# Tuning a nanobody against a helix-turn-helix regulator

The target is a helix-turn-helix transcriptional regulator from Mycobacteriales, or possibly one domain of it.

Target sequence: MPSGSRTIGRAHAHMVDRIRTEMAMVEINQSRLAQLSGVPETTLSKILNSQSVLDVEQAGAIAGAFGLELWELIVPGHAISRSQRRKRERATQRTTAQ

Starting nanobody: QVQLAESGGGLVQPGGSLRLSCSASGGSFSIIRMGWYRQAPGKQRELVASIGMNDYPSTNYADSVKGRFTISRDNVEKRVYLEMNNLKPEDTAVYYCNAPGIRDDYWGQGTQVTVSS

Folding the sequences together gives this model.
């Protein structure tokens, strides 16, 4: 195995925190996120527990499950929230006045 | 509401092939992933394959079907296909089209696949 170190650091921790926040907001668990994203649940568990790195394709799939662009998953929550709201409002067909 | 309709099931000999089709209508633009589950008598429903219907078209296959089954999509028509090759008796089940939502799953009626010598 290559001995090259891939540090699971602040960026990974931020993305995991963002993913967990989105899961809580829409009230879904890991199993549901796996269904929505297509990322196998065991892989998702390792990612969320910082036991495996999150690659770009997995990040994109997870962002897509929440209706987010990849960059919205990466950028801190305040900026993502403004951008997310505008995109979701333009994209949604639901009459969600409530 | 999303409505899913399956077709293509049937009776086939071991080693044979079938192609399942599923179409989505009614709100299908909101679907981000579609796939197939199956349920054999006395067993729990299990994932067979799924594919992304958005900008991230990743595939996911059950280990038992890798190399034999291929999922594909027509994102314009909101259709998915399951090409099933080298079928085995253990593939006998009712196959259900599925599209998960945030809170609600959407399911088709199911199509029977029987692999019998």

The site spans two stretches of the target, V26 to G38 and G60 to L70, each part helix and part loop. It combines nonpolar residues such as I28, L36 and A65 with charged E27, R32 and E69.

Residues are numbered sequentially along each chain, not by an antibody scheme. Every substitution is in the binder's recognition loops, CDR1 to CDR3, and is made on the running best, initially the starting nanobody. All structures and binding effects described here are computed predictions, not measurements.

## Trial 1: S to R at position 58

S58 lies in CDR2. The starting nanobody has no reliable placement on the target, so its contacts are unknown. Arginine performs about equally in silico and is not kept. The added length and charge leave the pose uncertain.

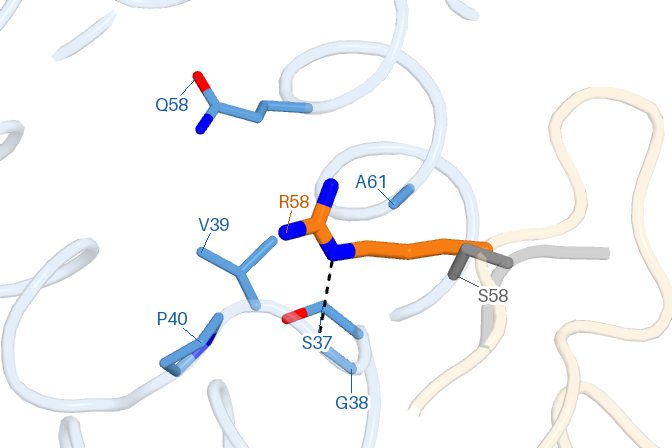
S to R at position 58 near target S37, G38 and A61, with the old side chain gray, the new one orange and target residues blue. The close-ups each come from a single predicted structure, whose polar contacts are dashed; the description keeps to bonds found in a majority of the models.

## Trial 2: F to Y at position 29, D to G at position 105

F29 in CDR1 gains a hydroxyl, and D105 in CDR3 loses its acidic side chain. The pair is predicted to bind worse. Glycine may loosen CDR3, but either substitution could be responsible.

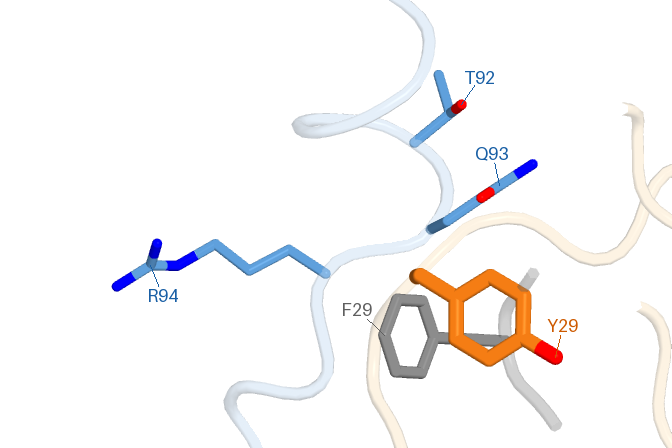
F to Y at position 29, with target T92, Q93 and R94.

## Trial 3: I to L at position 32, N to P at position 54

Leucine shifts the branch point of I32 in CDR1, while proline replaces polar N54 in CDR2. This variant underperforms in silico. Proline's backbone restriction is one possible cause, untested alone.

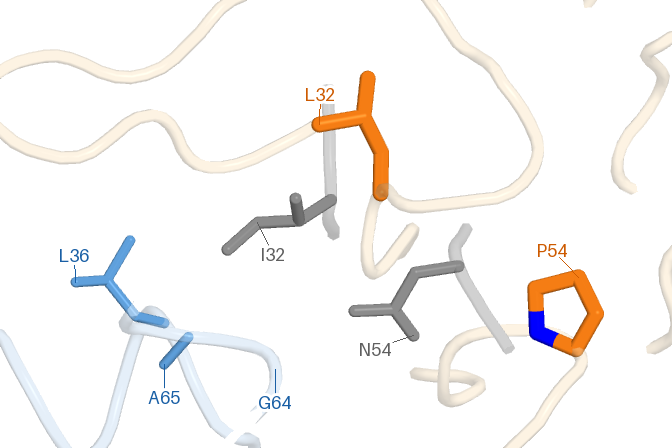
I to L at position 32 and N to P at position 54, with target L36, G64 and A65.

## Trial 4: I to V at position 32, Y to N at position 56

I32 shortens by one carbon, and Y56 in CDR2 trades its ring for an amide. Predicted binding is worse. Both substitutions remove nonpolar surface, which may matter.

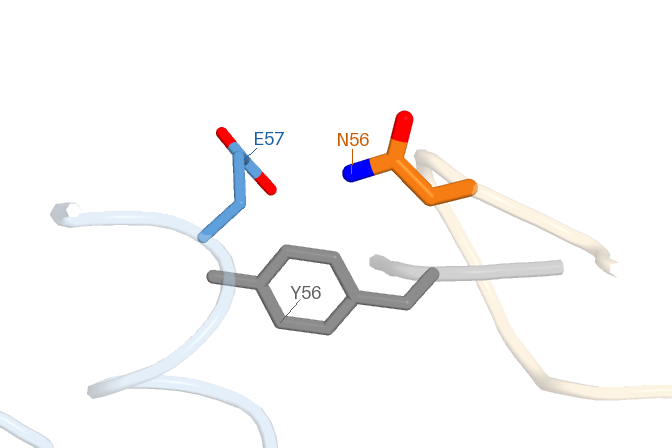
Y to N at position 56 near target E57, with the old binder laid onto the new pose.

## Trial 5: Y to G at position 56

Y56 loses its entire side chain. The design underperforms the running best in silico. This single substitution suggests that tyrosine contributes, through either its ring or a backbone less flexible than glycine's.

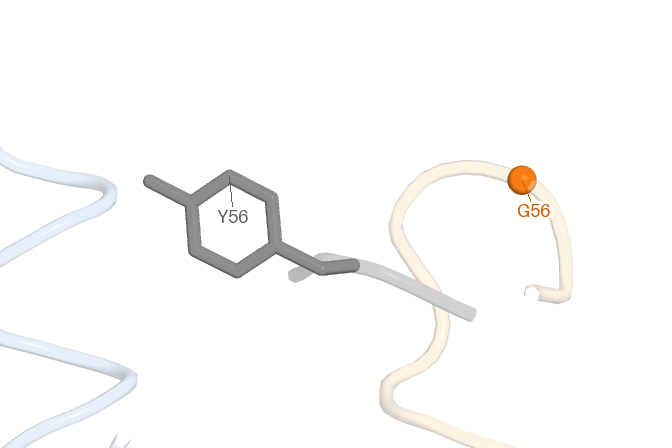
Y to G at position 56, with the old binder overlaid on the new pose and no target residue close enough to draw.

## Trial 6: R to S at position 33, D to Q at position 104

R33 in CDR1 and D104 in CDR3 both become neutral. The result is predicted to bind worse. With no dependable pose, contacts offer no explanation.

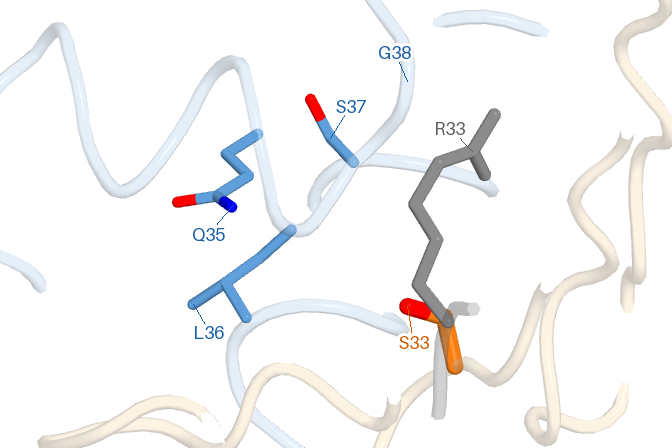
R to S at position 33, with target Q35 to G38.

## Trial 7: R to W at position 33

A rigid aromatic group replaces flexible, positive R33. Tryptophan underperforms in silico, so bulk alone apparently cannot stand in for arginine.

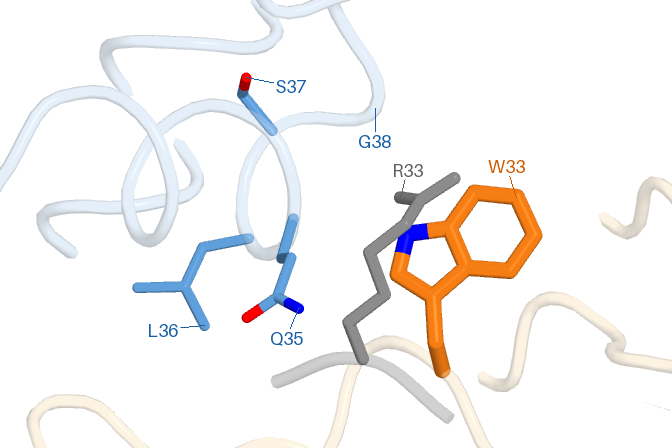
R to W at position 33, beside target Q35 to G38.

## Trial 8: R to H at position 33, P to F at position 100

R33 becomes a shorter histidine, and P100 in CDR3 becomes a large aromatic residue. Modelled binding worsens. The pose stays uncertain, and the two effects cannot be separated.

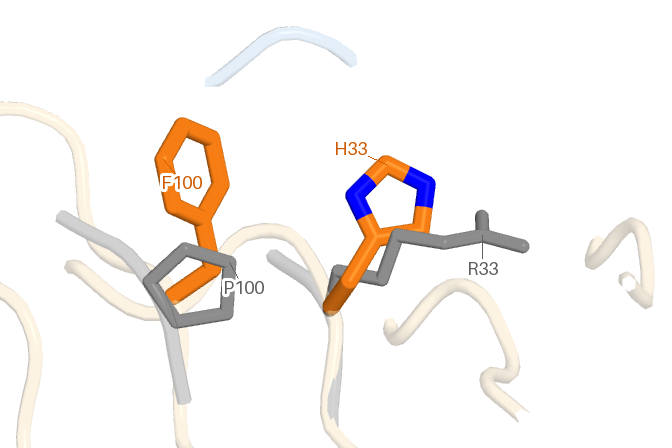
R to H at position 33 and P to F at position 100, with the old binder overlaid on the new pose and no target residue within drawing range.

## Trial 9: F to T at position 29, D to Y at position 105

CDR1 gives up an aromatic ring, while CDR3 gains one in place of a charge. The combination underperforms in silico, which says little about either position alone.

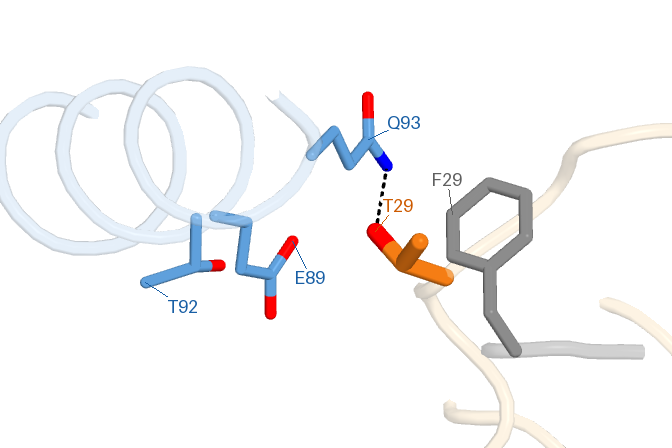
F to T at position 29, with target E89, T92 and Q93.

## Trial 10: I to M at position 32

Branched I32 becomes unbranched methionine. The variant is predicted to bind worse. Both residues are nonpolar, so shape or rigidity probably matters here.

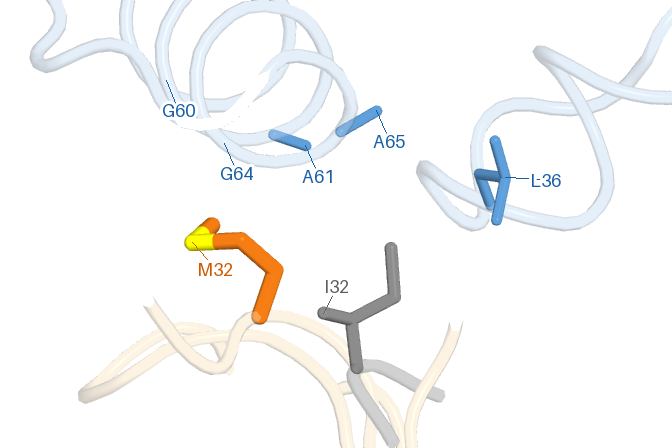
I to M at position 32, with target L36, A61 and A65.

## Trial 11: R to K at position 33, Y to L at position 56

Lysine preserves the charge of R33, and leucine some of the nonpolar bulk of Y56. Together they underperform in silico. At least one position seems to need more than these general properties.

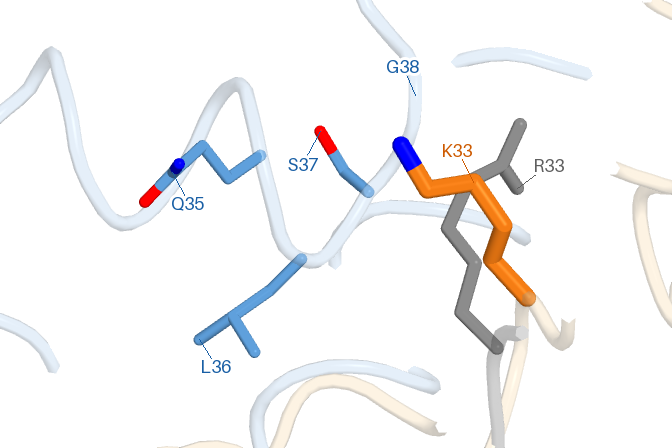
R to K at position 33, near target Q35 to G38.

## Trial 12: R to S at position 33

Serine replaces R33, this time with D104 intact. Binding is predicted to be worse. Since both small serine and large tryptophan fall short, arginine's reach, charge or hydrogen bonding may be what counts.

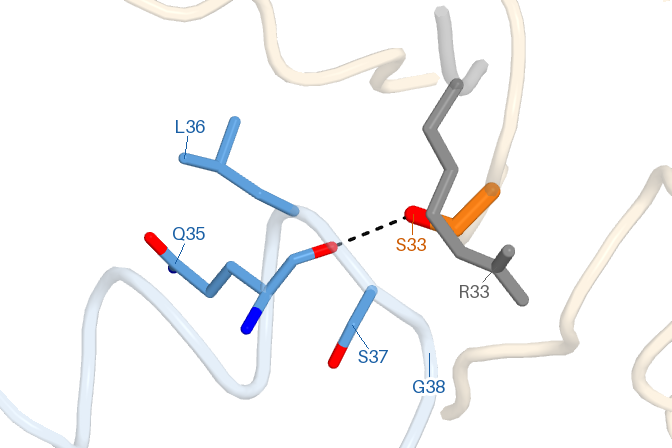
R to S at position 33, alongside target Q35 to G38.

## Trial 13: R to Y at position 33, D to R at position 104

R33 becomes aromatic, and the charge at position 104 reverses. This design underperforms in silico. Losing R33 could suffice to explain that, although the reversal may contribute.

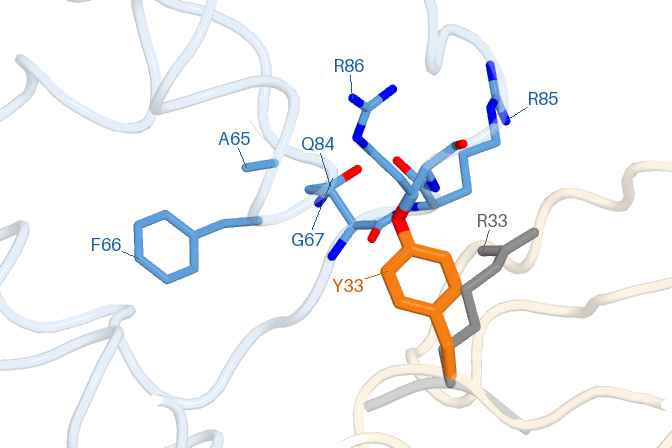
R to Y at position 33 near target A65 to G67 and Q84 to R86, with the old binder laid onto the new pose.

## Trial 14: I to D at position 102, D to N at position 105

Within CDR3, nonpolar I102 becomes acidic and D105 becomes neutral. The pair is predicted to bind worse, and the starting nanobody remains the running best. Relocating the charge may be unfavorable, but no reliable pose shows why.

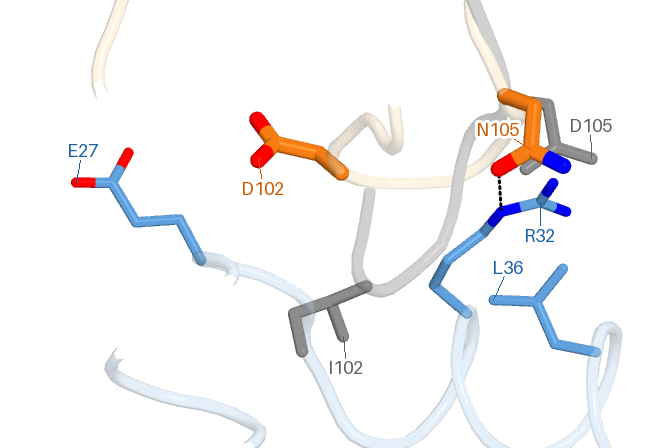
I to D at position 102 and D to N at position 105 near target E27, R32 and L36, with the old binder laid onto the new pose.

## Trial 15: F to S at position 29

Small, polar serine replaces the ring of F29 in CDR1. The variant outperforms the starting nanobody in silico and becomes the running best.

The binder now has a pose definite enough to interpret, yet S29 makes no consistent contact with the target. The benefit may therefore be indirect, perhaps through the conformation of CDR1. Trial 9 also put a small polar residue here, but its second substitution could have masked any gain.

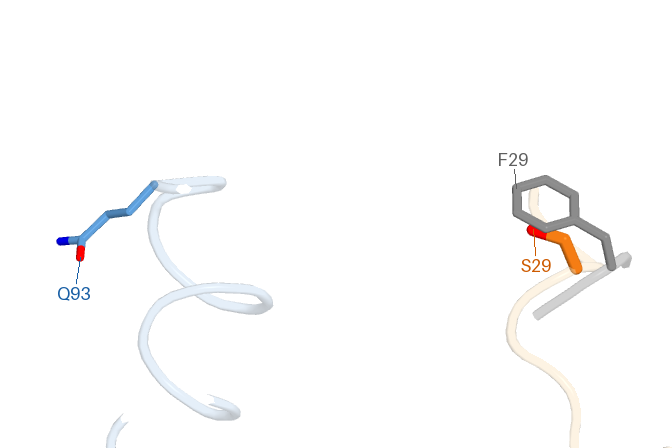
F to S at position 29, with target Q93.

## Trial 16: P to L at position 100, R to K at position 103

In CDR3 of the running best, P100 rests against target Q35 and L36. Binder R103 forms a salt bridge with target E27 and a hydrogen bond to the backbone of V26. The double substitution is predicted to bind far better, and both changes are carried forward.

L100 touches the same two target residues, while K103 keeps the salt bridge but loses the hydrogen bond. Elsewhere, binder R33 shifts its packing from target S37 and G38 to L36. Binder N54 settles against target G64, and binder S58 gains a hydrogen bond to the backbone of target S37.

Leucine may fit the surface around L36 better, or removing proline may let the loops seat differently. Lysine could also contribute, so the credit belongs to the pair.

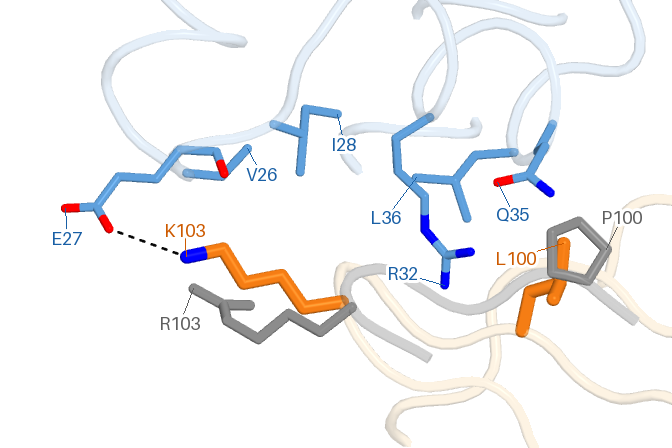
P to L at position 100 and R to K at position 103, with target V26, E27, Q35 and L36.

## Trial 17: S to T at position 28, N to T at position 54

S28 in CDR1 has no persistent target contact. N54 in CDR2 lies against target G64 and hydrogen-bonds to its backbone. The two threonines outperform the running best in silico, and both are kept.

T28 likewise finds no steady partner, and T54 retains the packing without the hydrogen bond. These contacts do not explain the gain. Threonine's branching may steady either loop, or its compact shape may suit the helix surface at G64, where no side chain projects.

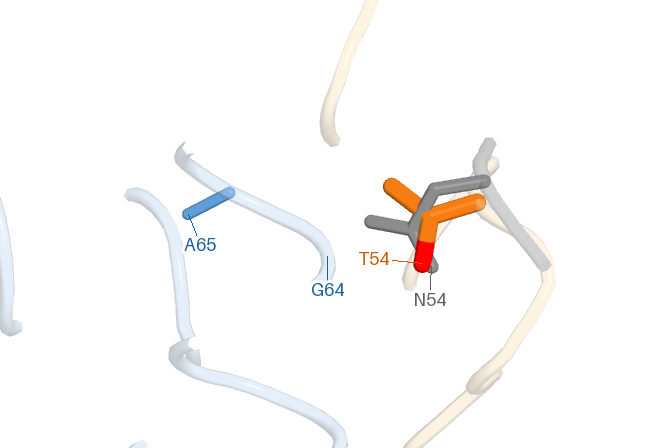
N to T at position 54, with target G64 and A65.

## Trial 18: Y to M at position 56

Y56 in CDR2 sits against target G60 and L70, making hydrogen bonds to E69 and the L70 backbone. With methionine, the design is predicted to bind worse, so tyrosine stays.

M56 retains only the contact with G60. Methionine has neither a broad ring nor a hydroxyl, which likely accounts for the lost packing and hydrogen bonds. The glycine, asparagine and leucine tried earlier also lack that combination.

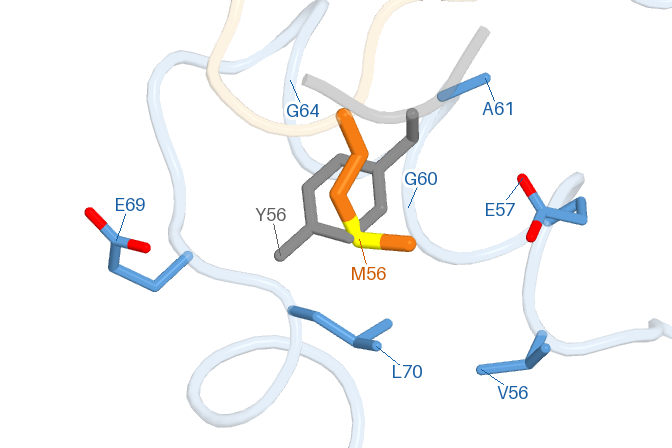
Y to M at position 56, with target G60, E69 and L70.

## Trial 19: D to V at position 55, Y to M at position 56

D55 in CDR2 holds its negative charge near that of target E69, while binder Y56 engages target G60, E69 and L70. Replacing both underperforms in silico, leaving the running best unchanged.

V55 removes the like-charge pairing and leans against E69. Binder T54 gains a hydrogen bond to the backbone of target G64, and binder S58 touches target A61. M56, however, again reaches only G60. The gains apparently cannot offset the loss of tyrosine, and valine's effect alone remains unknown.

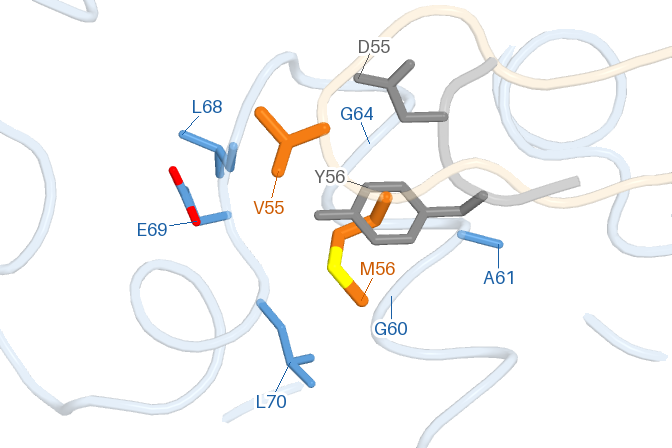
D to V at position 55 and Y to M at position 56, with target G60, E69 and L70.

## The resulting design

The best design overall comes from trial 17. It carries S to T at position 28, F to S at position 29, N to T at position 54, P to L at position 100 and R to K at position 103. It is predicted to bind far better than the start, with moderate confidence in the modelled interface.

Final sequence: QVQLAESGGGLVQPGGSLRLSCSASGGTSSIIRMGWYRQAPGKQRELVASIGMTDYPSTNYADSVKGRFTISRDNVEKRVYLEMNNLKPEDTAVYYCNALGIKDDYWGQGTQVTVSS

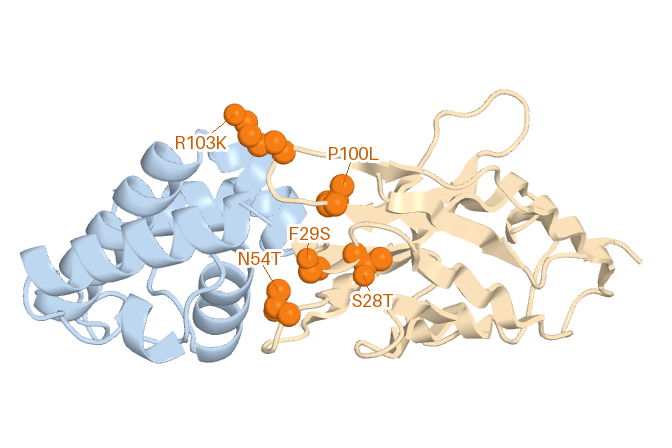
The whole final complex, with the target pale blue, the binder pale orange and side chains that differ from the start as orange spheres.

## What this target wants from a binder

Around target L36, the predictions favor close packing from binder I32, R33 and L100. Isoleucine, which also touches target A65, is preferred to methionine. Arginine, which hydrogen-bonds to the backbone of target S37, is preferred to serine or tryptophan. Binder S58 bonds to that backbone too, although arginine there made little difference in the starting design.

Along target V26 to R32, the favored CDR3 combines nonpolar contact with complementary charges. Binder I102 covers target V26 and I28, K103 pairs with target E27, and D105 pairs with target R32. The binder backbone at positions 101, 102 and 104 also hydrogen-bonds to that arginine. These roles come from the model, since no CDR3 substitution is tested alone.

Along target G60 to L70, the predictions favor tyrosine at binder position 56, supplying both ring and hydroxyl. Threonine at position 54, against target G64, is supported jointly with T28. At position 29, serine is favored over phenylalanine despite making no steady contact.

The predictions argue against replacing I32, R33 or Y56 with the residues tried, and suggest caution in removing the CDR3 acids. They also discourage judging a design by hydrogen bonds alone: the substitutions kept at positions 54 and 103 each give one up.